A binder for the UspA domain-containing protein of Boothiomyces macroporosus faces a mixed chemical problem. The site combines exposed leucines and aromatic rings with acidic side chains and polar loops, so a partner has to cover greasy surface without stranding charges or hydrogen-bonding groups.

Target sequence: MPSYEELVIGADENFTGKRTILLPVDISETAYKAVVWATKHVINPETDNVVLVHCREVLYPLINLLVGNSEYRNGMKAASKEDIAKFEAESKQLSHAVLARCSSALTKLGIHVKGVSIVGDARQTLIEYIQNHKPDLVVMASQGKSALRAAYIGSVSTYLIHHSTSAVAIIPRELLE

The starting design, a 74-residue minibinder: MKKGKIFLVVASEENLEAVLEFYIKRYFGDKKLSDFKEVKPKEGMVERYQFGNYKIDIFKYRDKYLLAFRKVED

A model of the two together, with the target as the first chain:
């Protein structure tokens, strides 16, 4: 079964007939600042609808990192459907917090927005979403680190540049500082 | 948070600090990572943080991080 979860934020009355701008987001300040930047330089409230997409991480296979650790081994033997459900619930709450914060930056400017929360690795998940929904433009930050050595383009941005079937605009980290 | 309970969170390299701050606030109130003492990690951890009886253990696999938030007895 597809693991798509759609969360509608704001008015969703007129999403047809307008340009659709996809904004992949996460909990980072860089992602939030990219949304704000897009409101100033890309998005036209009269002609554009926005879709925010957040990809929630999966626990497997990373949970295996705990198997060989003496402080976690006995607790993980007791790991249950309850523990997995708790991980998923917390992951969903973080995702909703990201979408709520980013959407508020859009709705207070009268921009129509839809928030989408999807389980999966962001690289593959975003490409699948783009292929299925065909947004007119994808806008995201380059996901730089705070290090001063050089501009860093994150693995998600790099993946989209190589695989997206929609136009992608990458905002350099320097423009968001 | 019950003693011995473990809350597990996954983060990417790009958002690790932001994810830590979010869950520190969620689980530990108005604390920040800077309120935690960094201590020597053990057995496959890349980092360990401690505040009172709370611990945050960080493991890495490729470009992903597993964060374990737990409460231990004094």
């Amino acid at each position: 079964m597809p693991s798509y979860e759609e969360l509608v934020i704001g008015a969703d009355e007129n999403f047809t007939g307008k340009r659709t701008i996809l904004l992949p987001v996460d909990i980072s300040e860089t992602a939030y600042k990219a949304v704000v930047w897009a409101t100033k330089h890309v998005i036209n409230p009269e002609t554009d609808n926005v879709v925010l997409v957040h990809c929630r991480e999966v626990l497997y296979p990373l949970i295996n990192l705990l198997v060989g650790n003496s402080e976690y081994r006995n607790g993980m033997k007791a790991a249950s459907k309850e523990d997995i459900a708790k991980f998923e619930a917390e992951s969903k709450q973080l995702s909703h917090a990201v979408l709520a914060r980013c959407s508020s930056a859009l709705t207070k400017l009268g921009i129509h927005v839809k928030g989408v929360s999807i389980v999966g690795d962001a690289r593959q998940t975003l490409i699948e979403y783009i292929q299925n929904h065909k947004p007119d433009l994808v806008v995201m930050a380059s996901q730089g680190k705070s290090a001063l050595r050089a501009a860093y383009i994150g693995s998600v941005s790099t993946y989209l540049i190589h695989h997206s079937t929609s136009a992608v605009a990458i905002i350099p980290r320097e423009l968001l500082e | 948070m019950k003693k011995g309970k473990i809350f597990l969170v996954v983060a990417s390299e790009e958002n690790l600090e932001a994810v830590l701050e979010f869950y520190i606030k969620r689980y530990f109130g108005d604390k920040k990572l800077s309120d935690f003492k960094e201590v020597k990690p053990k057995e496959g951890m890349v980092e360990r943080y401690q505040f009172g009886n709370y611990k945050i253990d960080i493991f890495k696999y490729r470009d992903k991080y597993l964060l374990a938030f737990r409460k231990v007895e004094d």

All structures here are predicted, and each verdict on binding comes from computed assessment of their interfaces, not from measurement. Swaps always refer to binder residues.

## Round 1: Positions 7, 8, 14 and 57

Phe7→Val/Leu8→Ala/Glu14→Arg/Asp57→Tyr ranks far worse than the starting design, and no reliable complex emerges. Beforehand, binder Leu8 lies against target Leu59, Ile63, Leu66 and Met76, a hydrophobic patch that alanine would struggle to fill. Binder Glu14 hydrogen-bonds to the backbone of target Ser155, and Asp57 to target Tyr72. Disturbing any of these could explain the result.

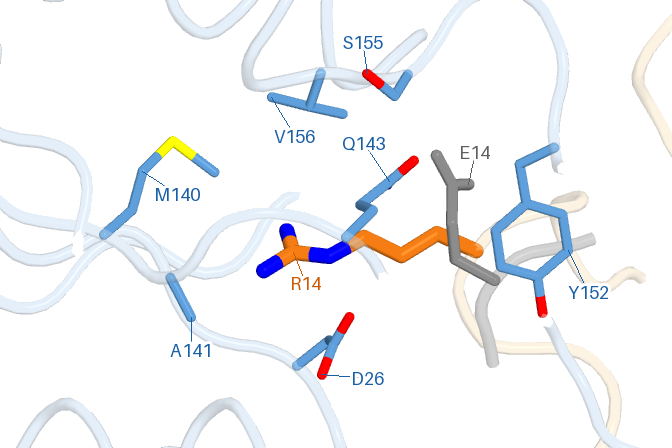
Glu14→Arg near target Gln143, Tyr152 and Ser155, with the old side chain gray, the new one orange and target residues blue. Dashes in these pictures mark polar contacts in a single prediction; the text counts only contacts that most of the models share.

## Round 2: Positions 23, 63, 64 and 66

With Tyr23→Leu/Asp63→Trp/Lys64→His/Leu66→Ile, the modelled interface deteriorates sharply, leaving the binder's placement uncertain. In the current lead, Asp63 forms a salt bridge with target Arg123, Lys64 pairs with target Glu57 and Asp121, and Tyr23 hydrogen-bonds to the backbone of target Glu90. The replacements are poorly equipped for these roles, while isoleucine reshapes a contact with the target's leucines.

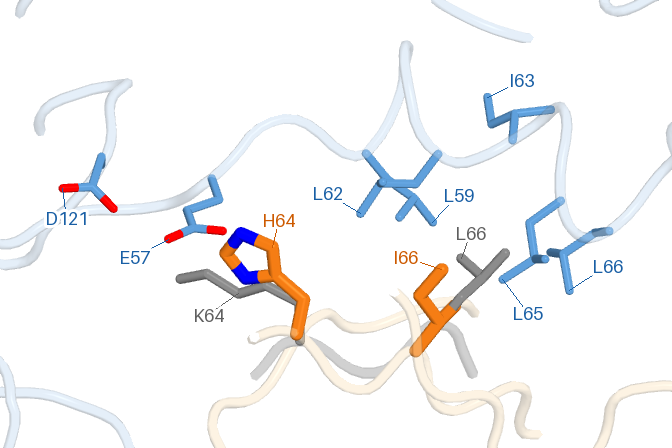
Lys64→His/Leu66→Ile beside target Glu57, Leu62, Leu65, Leu66 and Asp121.

## Round 3: Positions 55 and 59

Lys55→Ser/Phe59→Leu is predicted to bind much worse. On the binder's third strand, Phe59 spans target Leu65, Leu66, Asn69 and Tyr72, whereas leucine reaches only Leu66. Contacts appear elsewhere, but binder Arg70 loses its salt bridge to target Glu71. Since binder Lys55 only grazes the target, losing the broad ring is the likelier cause.

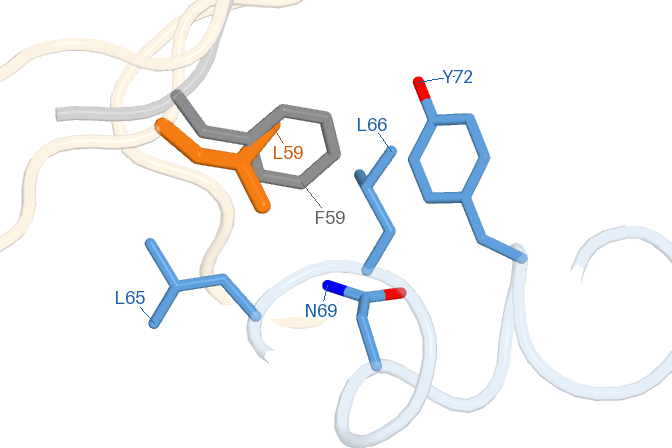
Phe59→Leu among target Leu65, Leu66, Asn69 and Tyr72.

## Round 4: Positions 10 and 68

Val10→Tyr/Ala68→Val is computed to be strongly unfavorable, with no dependable binding arrangement. Both original side chains are small and sit on binder strands, Val10 against target Glu57, Leu59 and Phe87, and Ala68 against target Tyr72. Extra bulk at either may hold the surfaces apart.

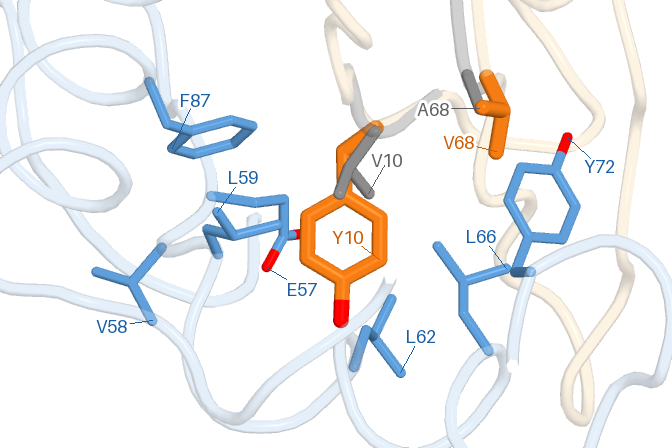
Val10→Tyr/Ala68→Val with target Glu57, Leu59, Tyr72 and Phe87.

## Round 5: Positions 7, 14 and 27

Phe7→Met/Glu14→Asn/Tyr27→Lys ranks better, and all three swaps are carried forward. Binder Met7 now rests against target Glu90, and binder Val19 and Tyr23 add contacts with target Leu94 and Glu90, respectively. However, Asn14 keeps target Gln143 but gives up the bond to Ser155, and Lys27 finds no lasting partner. Closer fit around Glu90 may help, but these contacts do not clearly explain the gain.

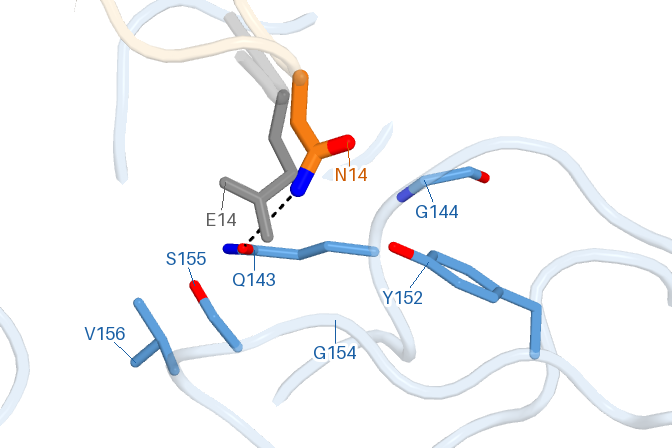
Glu14→Asn near target Gln143, Tyr152, Gly154 and Ser155.

## Round 6: Positions 19 and 48

The modelled interface deteriorates with Val19→Ile/Arg48→Pro. Binder Ile19 adds target Ile27 to its existing contact with Leu94, but Pro48 abandons the salt bridge to target Glu71. Proline also lacks the backbone NH used in strand pairing, so the cost at position 48 plausibly outweighs the added contact.

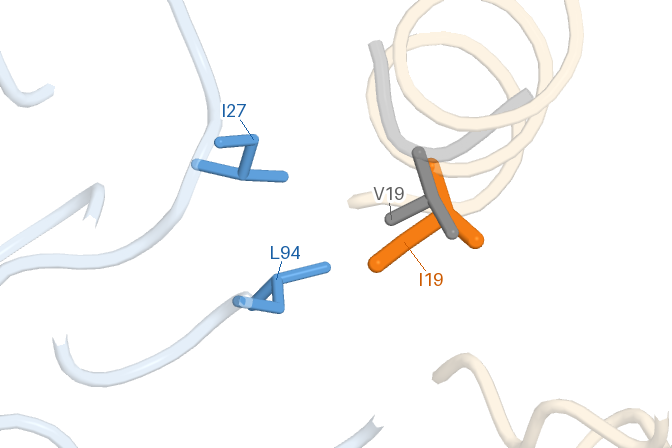
Val19→Ile beside target Ile27 and Leu94.

## Round 7: Positions 8, 43, 45 and 64

Leu8→Ile/Glu43→Gln/Met45→Thr/Lys64→Glu ranks far below the current lead and yields no trustworthy complex. Glutamate at binder position 64 would face target Glu57 and Asp121, turning attraction into repulsion. That is one suspect, but the swaps also alter Leu8 at the hydrophobic patch and Glu43, which hydrogen-bonds to target Asn69 and Ser70.

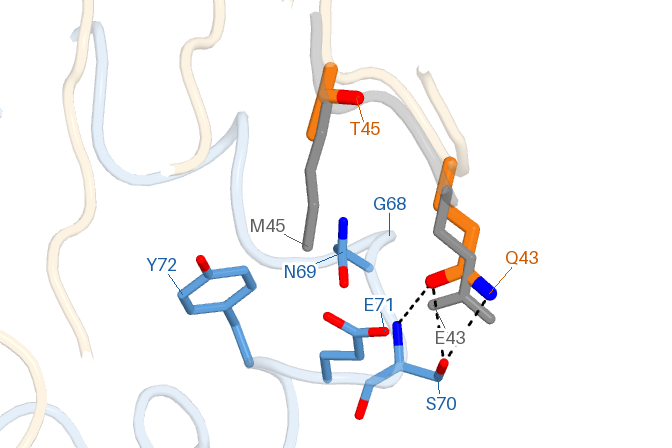
Glu43→Gln/Met45→Thr along target Asn69, Ser70, Glu71 and Tyr72.

## Round 8: Positions 64 and 68

Lys64→Gln/Ala68→Gly is predicted to bind worse. Binder Gln64 still touches target Leu62 and hydrogen-bonds to Glu57, but the salt bridges vanish. Without alanine's methyl group, Gly68 hardly reaches target Tyr72, and binder Leu8 also slips off target Leu59. Lost charge pairing and looser packing may both contribute.

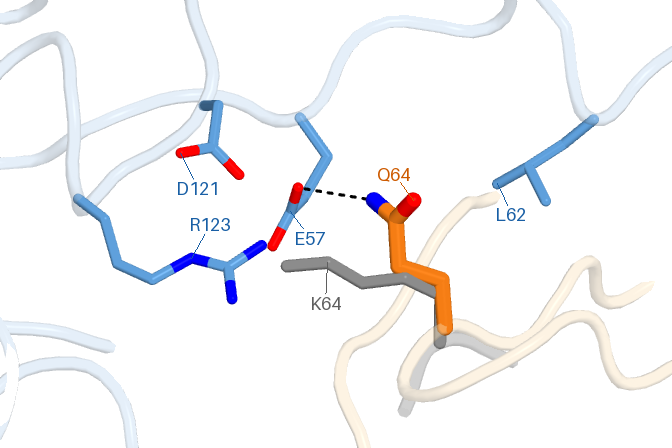
Lys64→Gln near target Glu57, Leu62, Asp121 and Arg123.

## Round 9: Positions 22 and 42

Phe22→Tyr/Lys42→His is computed to be favorable and becomes the current lead. On the binder's helix, Tyr22 keeps a ring against target Ile27, Leu94 and Ala97, though it leaves Gln93. Binder His42 trades a salt bridge with target Glu71 for a hydrogen bond, and its backbone bonds to target Asn69. Binder Lys27 now pairs with target Glu90 too, so the gain has several possible sources.

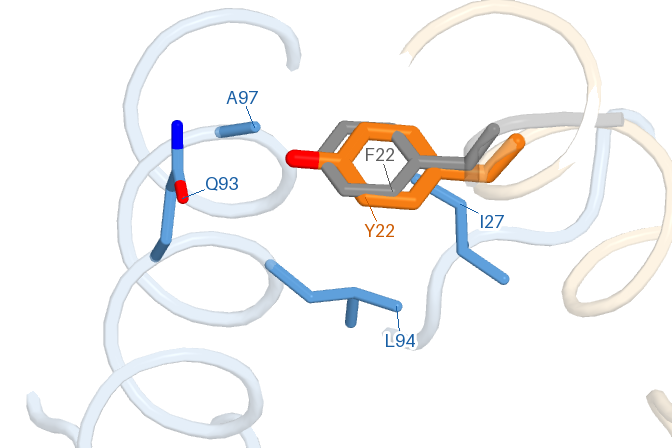
Phe22→Tyr with target Ile27, Gln93, Leu94 and Ala97.

## Round 10: Positions 63 and 64

Under Asp63→Asn/Lys64→Asn, the modelled interface deteriorates greatly. These binder neighbors had met opposite charges, Asp63 with target Arg123 and Lys64 with target Glu57 and Asp121. The neutral amides keep little beyond a contact with target Leu62, and the more distant bridge from binder Lys27 to target Glu90 also goes. Matched charges appear important here.

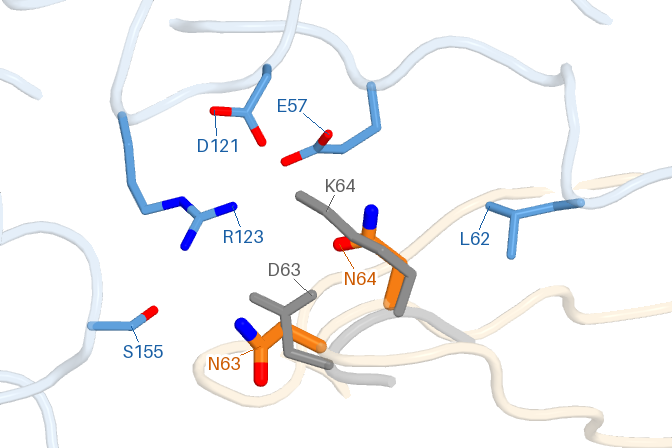
Asp63→Asn/Lys64→Asn facing target Glu57, Leu62, Asp121 and Arg123.

## Round 11: Positions 7, 9, 14 and 42

Met7→Phe/Val9→Ala/Asn14→Glu/His42→Lys is predicted to bind better, and the whole set is kept. Three swaps restore starting residues. Binder Phe7 covers target Lys86 as well as Glu90, and Lys42 regains its salt bridge to target Glu71. Glu14 hydrogen-bonds to target Gln143, the Ser155 side chain and the backbone of Ser155 and Val156. Carboxylates suit backbone NH groups, so this network may contribute, although Asn14 was also part of an improvement. Ala9, like valine, merely brushes target Phe87.

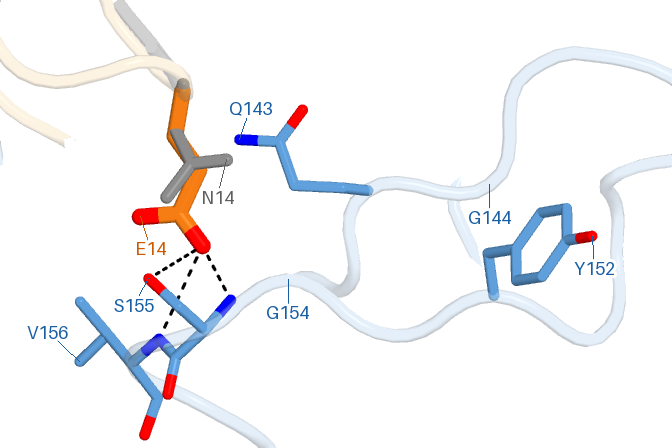
Asn14→Glu beside target Gln143, Gly154, Ser155 and Val156.

## Round 12: Positions 7, 9, 42 and 59

Phe7→Leu/Ala9→Lys/Lys42→Arg/Phe59→Leu ranks far worse. Binder Lys9 gains a salt bridge to target Glu90, but binder Arg26 loses its own, and Leu7 no longer reaches that glutamate. Arg42 preserves the pairing with target Glu71. Binder Leu59 holds target Leu65 and Leu66 but lets go of Tyr72, echoing round 3.

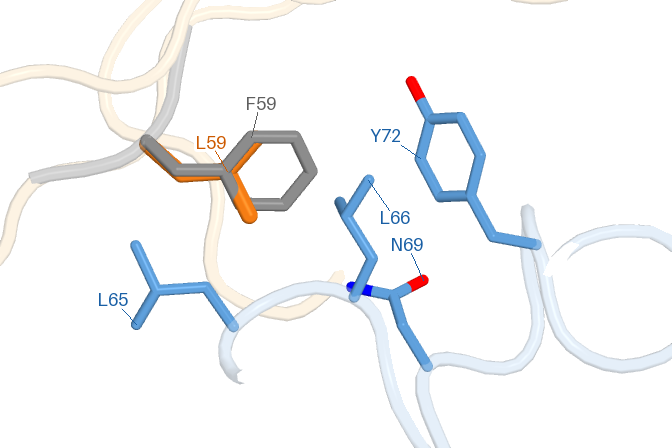
Phe59→Leu next to target Leu65, Leu66 and Tyr72.

## Round 13: Positions 18, 22 and 42

Ala18→Ser/Tyr22→Trp/Lys42→Asn ranks about level with the current lead, which stays in place. Binder Ser18 retains target Ile27 and Ser28, Trp22 extends from target Ile27 and Leu94 to Ala97, and Asn42 replaces its salt bridge with hydrogen bonds to target Asn69 and Glu71. These positions seem tolerant, unless gains and losses cancel.

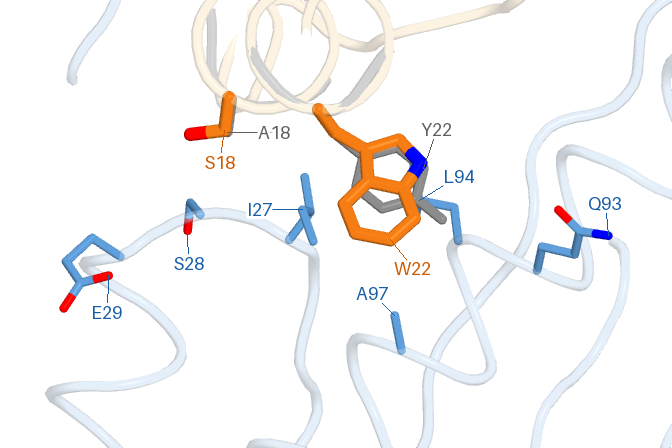
Ala18→Ser/Tyr22→Trp near target Ile27, Ser28, Leu94 and Ala97.

## Round 14: Positions 22 and 59

Tyr22→Ile/Phe59→Leu is computed to be highly unfavorable. Binder Ile22 keeps target Ile27 and Leu94, while Leu59 again misses target Tyr72. The binder also loses Tyr23's hydrogen bond to target Glu90 and Lys42's bridge to target Glu71. The recurring pattern implicates position 59, though losing the ring at 22 may matter too.

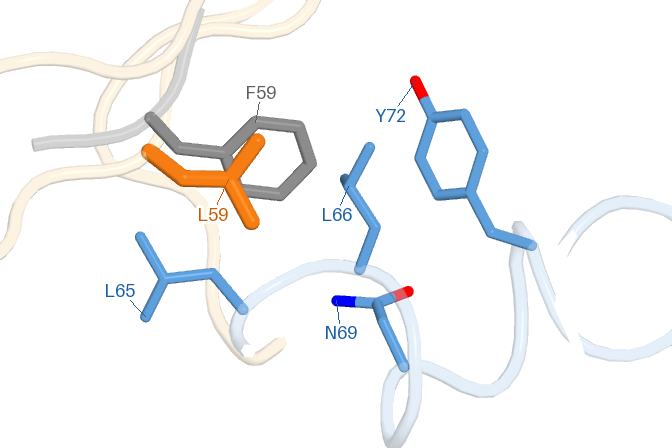
Phe59→Leu with target Leu65, Leu66, Asn69 and Tyr72.

## Round 15: Positions 27, 59 and 68

Lys27→Arg/Phe59→Ile/Ala68→Ser is predicted to bind far worse. Binder Arg27 maintains the salt bridge to target Glu90, but Ile59 scarcely meets the target and Ser68 largely withdraws from target Tyr72. Binder Glu43 also loses its hydrogen bonds to target Asn69 and Ser70, suggesting that poor packing here loosens the hold on the whole loop.

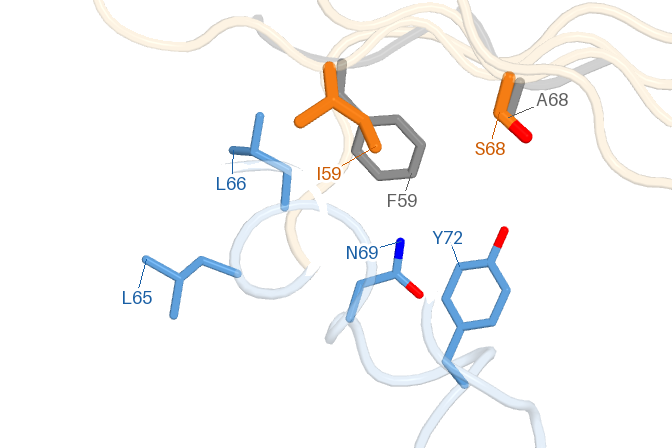
Phe59→Ile/Ala68→Ser around target Leu65, Leu66, Asn69 and Tyr72.

## Round 16: Positions 6, 8, 22 and 43

With Ile6→Asn/Leu8→Ile/Tyr22→Leu/Glu43→Pro, the modelled interface deteriorates severely and no convincing complex remains. Asparagine would put a polar group where binder Ile6 meets target Tyr72, and isoleucine changes the shape presented to target Leu59 and Leu66. Proline could disrupt the bonds from binder position 43 to target Asn69 and Ser70. Blame cannot be apportioned among the four swaps.

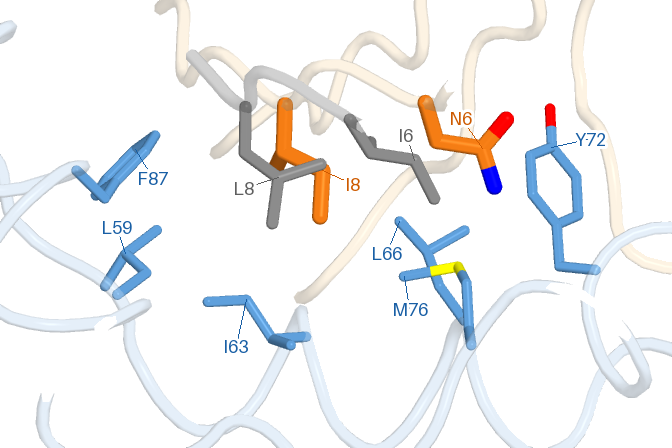
Ile6→Asn/Leu8→Ile near target Leu59, Leu66, Tyr72 and Met76.

## What the target wants

The best design comes from round 11: MKKGKIFLAVASEENLEAVLEYYIKRKFGDKKLSDFKEVKPKEGMVERYQFGNYKIDIFKYRDKYLLAFRKVED

It ranks far better than the start and has a confidently predicted interface, yet differs only by Val9→Ala/Phe22→Tyr/Tyr27→Lys.

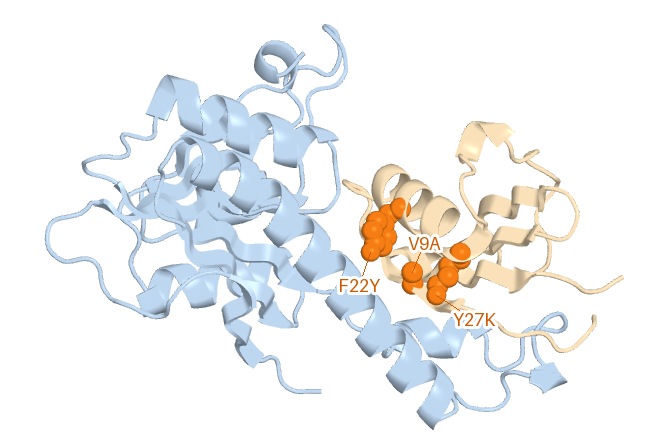
The whole final complex, with the target pale blue, the binder pale orange and side chains that differ from the start as orange spheres.

Because swaps always come in groups, preferences at single positions are inferences. The predictions favor a hydrophobic binder sheet, with Leu8 and Leu66 against the target's leucines, compact Val10 and Ala68, and Phe59 linking target Leu65 and Leu66 with Tyr72. On the helix, they favor an aromatic residue at 22 over target Ile27 and Leu94, with Tyr23, Arg26 and Lys27 gathered around target Glu90.

Around this core, they favor matched charges: binder Asp63 for target Arg123, Lys64 for target Glu57 and Asp121, and Arg48 and Arg70 for target Glu71. Binder Glu43 and Glu14 supply hydrogen bonds to the target's Asn69–Ser70 and Ser155–Val156 segments, while position 42 accepts several polar side chains.

The changes to avoid, on these predictions, are aliphatic replacements for Phe59, removing or reversing the charge at 64, reshaping Leu8, adding bulk at 10 and 68, and placing proline at 43 or 48.